# Nanobody variants against a Flavobacteriaceae toxin

The target is a toxin from Flavobacteriaceae, possibly a single domain of it.

Target sequence: MSKYVLAQEAENDIEEIFEFGEYKFGKAQAISYLIQMEEYFVLLAENPGIGKKRNEIKEGLFSLPYVSHIIFYRILENHIRIVRVLYGGRDLVRFLK

Starting nanobody, numbered sequentially along the chain: EVQLVESGGGLVQPGGSLTLSCAASGSTDNIIYSAWYRQAPGKKRELVAGINSYDDTNYADSVKGRFTISRDNAKNSVYLQMNSLRAEDTAVYYCAVILYLSPNLQHWGQGTLVTVSS

Folding the sequences together gives this model.
């Protein structure tokens, strides 16, 4: 069975994302953004190979862009761990080229 | 809106080789992951091999060293080279893709049968 867990740092990142989104765009949009983000956590848990290998940052680290953010995760035996969600999801261009 | 067509299945003796092909058509620009799965009678569908948009590959332990996944972006095609085939590799093999930011994230082909038998 594949599932995900959030590291404390990722939980903190998500809280900050919600607070910024609520301030900037309103509560409804901020909630929607996080709900869709969780769908990507589920997708990654089911398909961990989707993300880019980021060993240049840290051995065993992977990343996947999600809209304005980048999801960083590790692949473990029975689950993935979402380690950070950081602003900077600017580069989906690779799929278009 | 993406259609996947597998080909290359068939009957082969143990120790033999086959190459499976998966041709994608339609709205293929958003594909971020392509994979081969297989399902033997009475068993769950399992991942065999996958390749992401960065050409990183992953394999089931049971096929490492024997199977190789590759992609040709010009042909919108994904291939599975299967060497040193064993009876336990007998299954229907399915191509699947994952689309970025699509309401229907995962799409499947119809499957192609591989039979490994003396």
């Amino acid at each position: 069975m594949s599932k995900y867990v959030l590291a404390q740092e990722a939980e903190n990142d998500i809280e900050e994302i919600f607070e910024f989104g609520e301030y900037k765009f309103g509560k409804a949009q901020a909630i929607s953004y996080l709900i869709q983000m969780e769908e990507y956590f589920v997708l990654l848990a089911e398909n961990p190979g989707i993300g880019k290998k980021r060993n240049e940052i840290k051995e065993g680290l992977f990343s996947l862009p999600y809209v304005s953010h980048i999801i960083f995760y590790r692949i473990l035996e029975n689950h993935i761990r979402i380690v950070r969600v950081l602003y900077g999801g600017r580069d989906l261009v690779r799929f278009l080229k | 809106e993406v259609q996947l067509v597998e080909s290359g299945g068939g009957l082969v003796q143990p120790g033999g080789s086959l190459t499976l092909s998966c041709a994608a058509s339609g709205s293929t620009d958003n594909i971020i992951y392509s994979a081969w799965y297989r399902q033997a009678p009475g068993k769950k569908r399992e991942l065999v091999a996958g390749i992401n948009s960065y050409d990183d590959t992953n394999y089931a332990d049971s096929v490492k060293g024997r199977f190789t996944i590759s992609r040709d972006n010009a042909k919108n095609s994904v291939y599975l080279q299967m060497n040193s085939l064993r009876a336990e590799d007998t299954a229907v093999y399915y191509c699947a893709v994952i689309l970025y930011l699509s309401p229907n994230l995962q799409h499947w082909g119809q499957g192609t049968l591989v039979t490994v038998s003396s």

All structures and outcomes described here are computed predictions, and none comes from an experiment.

## CDR2 and CDR3

The first mutant combines N52F and Y100F. Binder N52, in CDR2, hydrogen-bonds to the backbone of target G49, I50 and G51 and rests against I50. Binder Y100, in CDR3, lies against target Y40 and bonds to the backbone of target V67. Computed binding goes down sharply, and the model cannot place the nanobody reliably. Both phenylalanine side chains lack hydrogen-bonding groups, a likely cause, though their effects cannot be separated here.

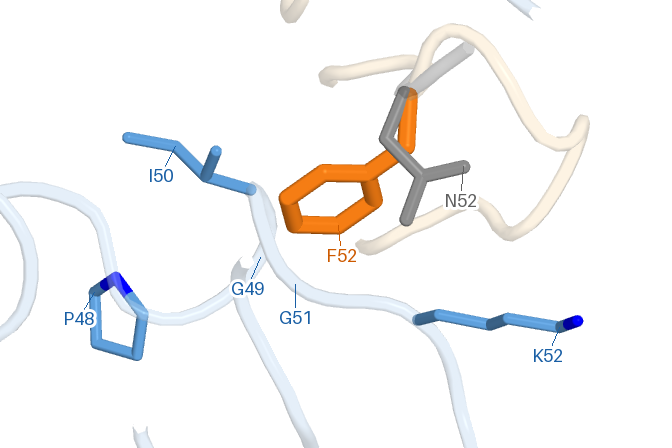
N52F overlaid on the earlier pose, with the old side chain gray, the new one orange and target P48 to K52 blue. Only one of the repeated predictions is pictured each time, with dashes for its possible hydrogen bonds; only those that persist from model to model count as bonds in the text.

Y54D and Y100Q replace the binder tyrosines that touch target K52 and target Y40 and V67, respectively. This mutant is a far poorer predicted binder than the start. No dependable complex emerges, perhaps because smaller polar side chains cannot cover the surface that the rings do.

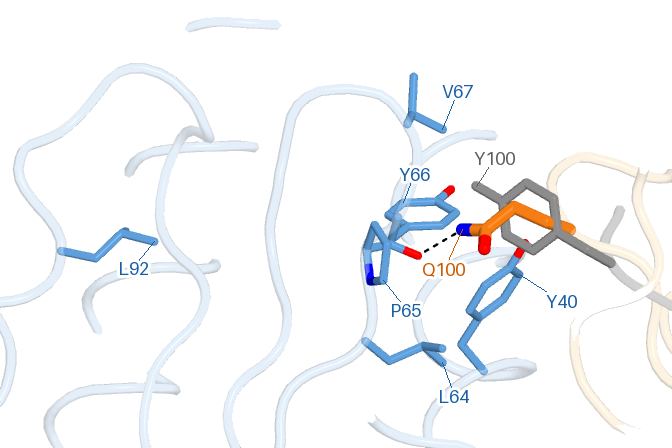
Y100Q beside target Y40, P65, Y66 and V67.

## CDR1 and the surface around target I50

In the starting design, binder Y33 sits against target G49 and I50, and binder I98 against target L43, N47 and I50. With Y33K and I98T, the modelled interaction gets much weaker. The nanobody's position becomes uncertain. A charge and a small polar group probably suit this largely nonpolar patch badly, but either could dominate.

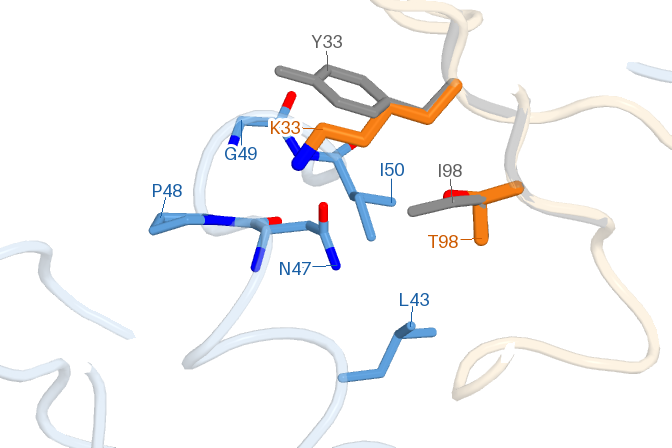
Y33K and I98T overlaid on the earlier pose, near target L43, N47, G49 and I50.

The next mutant pairs I32W with Q106E. Binder I32 contacts target I50, while binder Q106 only grazes target N47. The result is expected to be a weaker binder, so the start remains the best design so far. W32 meets target P65 instead of I50, E106 sits near target E46, and binder L105 loses target L43. Altered packing and repulsion between the glutamates are both plausible costs.

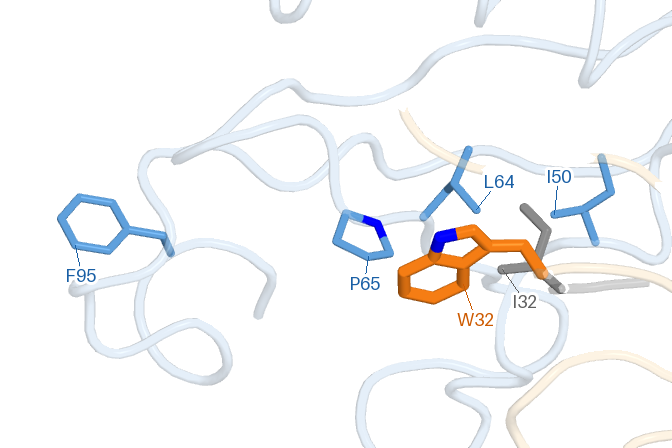
I32W among target I50, L64, P65 and F95.

Y33W alone enlarges the binder ring that lies on target G49 and I50. The modelled interaction gets stronger, and this mutant becomes the best design so far. W33 keeps those contacts and also touches and hydrogen-bonds to target N47. Elsewhere, binder Y100 gains target P65 and binder L105 gains target Y40, while binder D56 loses its bond to the backbone of target K53. The broader indole, with its NH donor, probably fits this patch more fully.

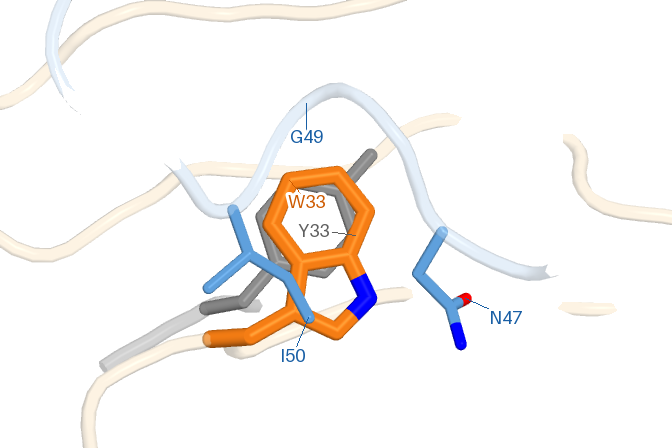
Y33W with target N47, G49 and I50.

## CDR3 near target Y40

On the W33 design, Y100K and L101I change adjacent CDR3 residues. Binder Y100 touches target Y40 and P65 and bonds to the V67 backbone. Binder L101 contacts target Y40, Y66 and V67, and its own backbone bonds to Y40. Computed binding goes down. Neither new residue holds a lasting contact, and the nanobody shifts: binder P103 reaches target Y40 and D56 regains its bond, while binder I32 leaves target I50 and L105 leaves target Y40. Losing the ring, or adding a branch near the backbone, may unseat the loop.

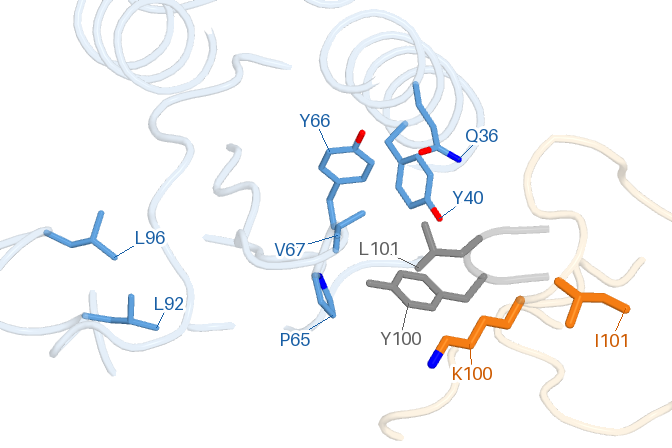
Y100K and L101I near target Y40, P65, Y66 and V67.

N30R changes a CDR1 residue with no persistent target contact, and the accompanying L105N changes a CDR3 leucine lying on target Y40 and L43. By the model, this mutant is about as likely to bind as the best design so far, and it is not kept. R30 finds no steady partner, while N105 retains only L43. Both positions appear to have some tolerance.

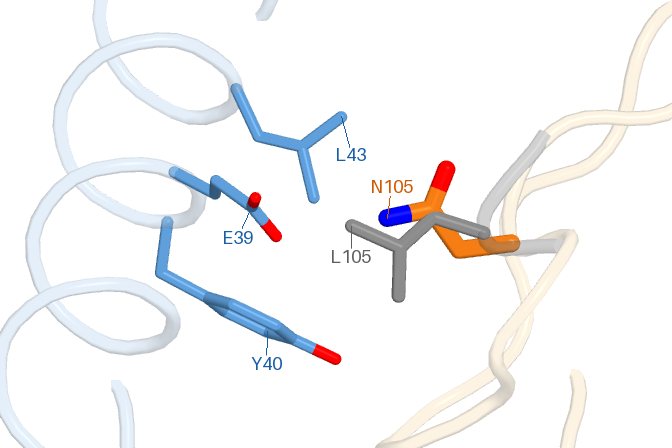
L105N beside target E39, Y40 and L43.

D56E and Y100R come next. Binder D56 leans on target K53, and binder Y100 engages target Y40, P65 and V67. Computed binding stays about level, and the pair is not carried forward. E56 touches target K52 and K53 and bonds to the K53 backbone. R100 bonds to the backbone of target P65 and, through its own backbone, to target Y40. Binder P103 gains contact with Y40, but L101 loses its bond there, and binder W33 and I98 lose some packing. These gains and losses may cancel.

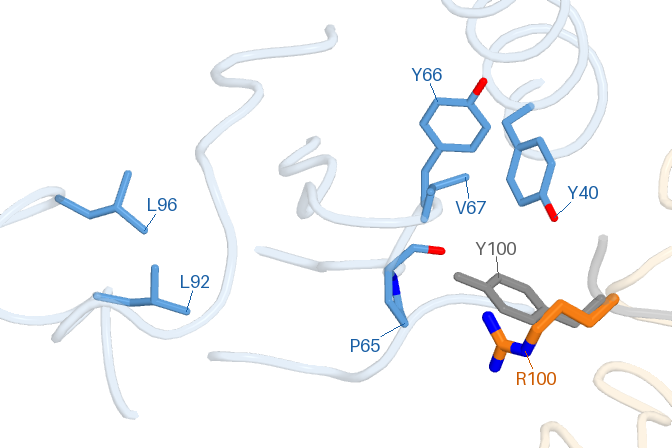
Y100R among target Y40, P65, Y66 and V67.

## CDR2 along target G49 to K53

N52I alone replaces the binder asparagine that bonds to the target backbone from G49 to G51 and touches I50. Against the W33 design, the mutant is far less likely to bind, by the model. It has no reliable bound arrangement. Isoleucine is similar in size but has no amide, which suggests that the hydrogen bonds matter more here than nonpolar contact.

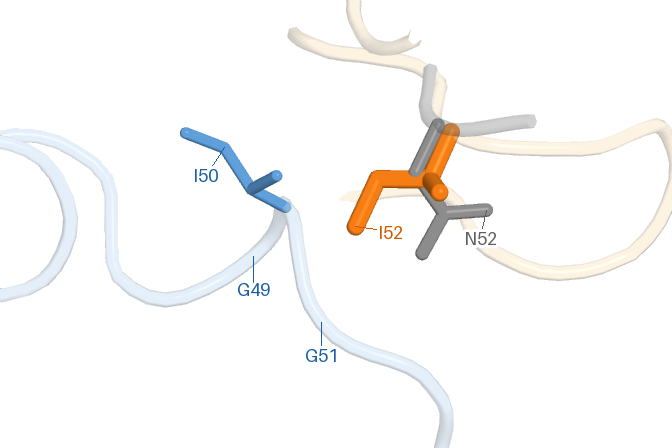
N52I overlaid on the earlier pose, by target G49, I50 and G51.

Binder Y54 rests on target K52, and Y54L exchanges its ring for a branched aliphatic group. The modelled interaction gets much weaker. L54 still touches K52 and also reaches target F95, so the contacts do not explain the drop.

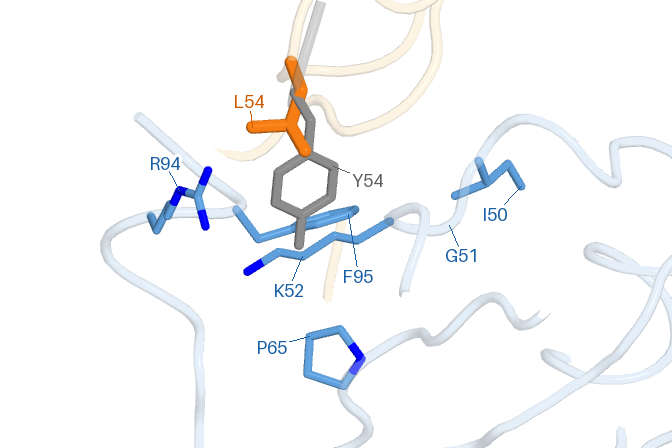
Y54L with target G51, K52, R94 and F95.

D56E on its own lengthens the acidic binder side chain that leans on target K53. Computed binding goes up, and the best design so far now carries W33 and E56. The glutamate keeps that contact and bonds to the K53 backbone, probably helped by its extra reach. This also suggests that Y100R offsets the benefit in the earlier pair.

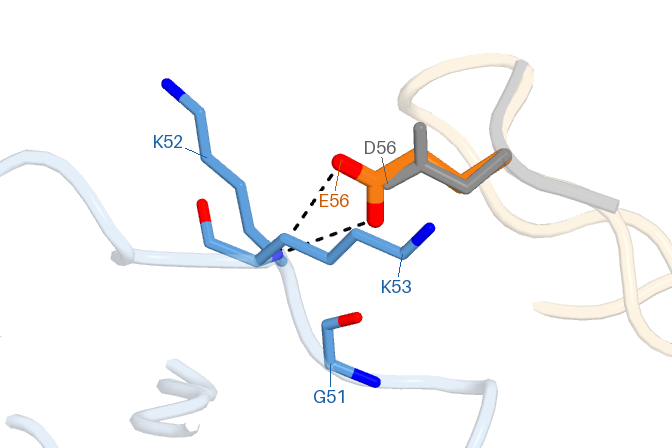
D56E beside target G51, K52 and K53.

The following mutant adds D29M and N52Q. Binder D29 only brushes target L96, while binder N52 now bonds to the backbone of target G49 and G51 and touches I50. It is expected to be a much weaker binder. The model finds no convincing placement. D29M is not tested separately, but the other replacements of N52 point to that position: even with its amide, glutamine may be too long.

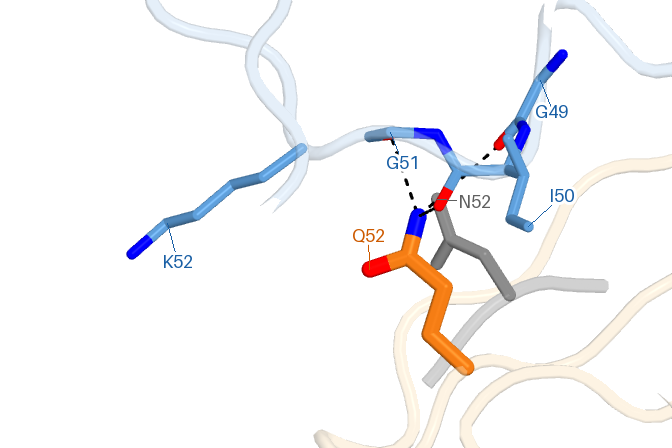
N52Q near target G49, I50, G51 and K52.

## CDR2 and CDR3 near the target's C-terminus

Y54F and Y100F each remove a hydroxyl. In the best design so far, binder Y54 touches target K52 and F95, while binder Y100 touches target L96 and bonds to the V67 backbone. The mutant is a poorer predicted binder. F54 lies on target G51 and K52, and F100 on target Y40 and Y66. Binder E56 gains target K52, and binder L101 loses target Y66. The missing bond to V67 is one possible cost.

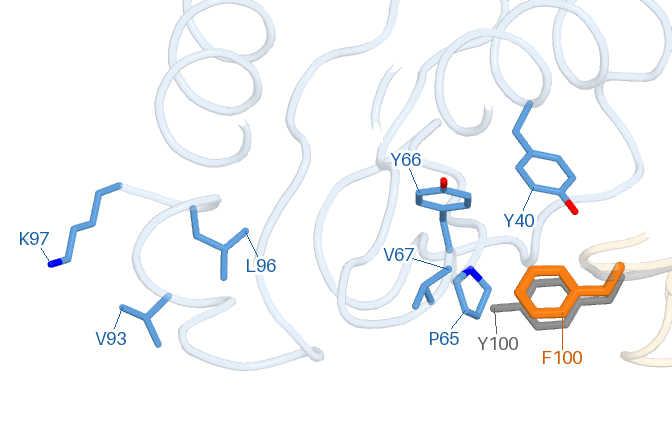
Y100F with target Y40, Y66, V67 and L96.

S53G removes a binder side chain that makes only glancing contact with target F95 and L96. The modelled interaction is essentially unchanged, and S53 stays. G53 has no stable partner, and binder Y54 and Y100 lose target F95 and L96, respectively. These C-terminal contacts therefore seem to contribute little.

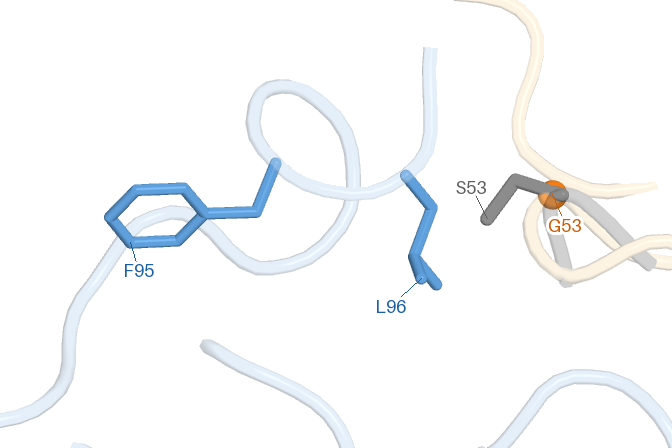
S53G near target F95 and L96.

Y100F alone changes the binder tyrosine that touches target L96 and bonds to the V67 backbone. Computed binding goes down from the best design so far. F100 settles against target Y40 without that bond, while binder Y54 loses target F95 and binder L101 loses target Y66. The hydroxyl probably anchors CDR3, and none of the other replacements tried here is seen to reproduce its bond to V67.

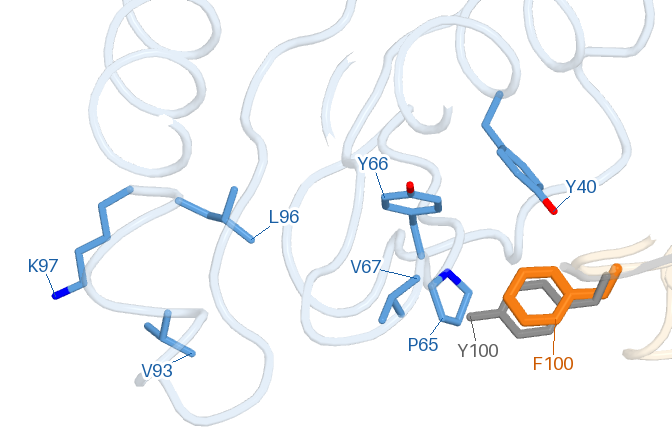
Y100F among target Y40, P65, Y66 and V67.

## CDR3 at target L43

I98V shortens a binder side chain resting on target L43, and Q106M replaces one with no lasting target contact. Together they give a better predicted binder, and both are kept. V98 still meets L43, M106 lightly touches target L43 and N47, and binder Y54 loses target F95. Nonpolar fit around L43 may improve, but such small contact changes explain little, and neither replacement can be credited alone.

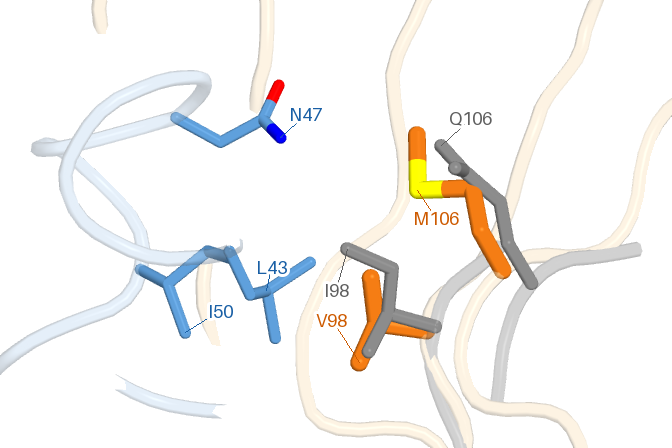
I98V and Q106M beside target L43, N47 and I50.

## The whole interface

The best design overall carries Y33W, D56E, I98V and Q106M. It is expected to be a much stronger binder than the start, and its interface is predicted with confidence.

Final sequence: EVQLVESGGGLVQPGGSLTLSCAASGSTDNIIWSAWYRQAPGKKRELVAGINSYDETNYADSVKGRFTISRDNAKNSVYLQMNSLRAEDTAVYYCAVVLYLSPNLMHWGQGTLVTVSS

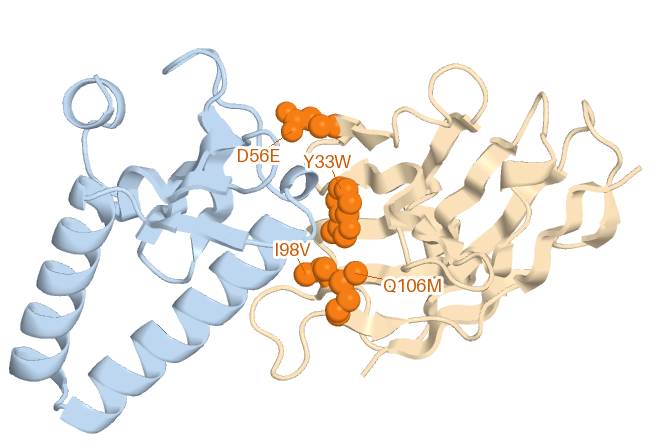
The final complex, with the target pale blue, the binder pale orange and side chains that differ from the start as orange spheres.

The predictions favor a binder that hydrogen-bonds to the target's exposed loop backbone with side chains of suitable length. That means asparagine at binder position 52 for target G49 and G51, glutamate at 56 for target K53, and tyrosine at 100 for target V67.

Around these bonds, they favor aromatic and nonpolar packing: tryptophan at 33 and isoleucine at 32 by target I50, tyrosine at 54 on target K52, and leucine at 101 by target Y40 and Y66. Valine at 98 and methionine at 106 are favored as a pair near target L43. Binder framework residue Y37 bonds to target N47 but is never varied, and binder positions 30, 53 and 105 appear more forgiving.

The predictions argue against replacing binder N52, putting leucine at 54 or removing the Y100 hydroxyl. With less certainty, since the evidence comes from paired replacements, they also disfavor lysine at 33, threonine at 98, tryptophan at 32 and an acidic residue at 106 next to target E46.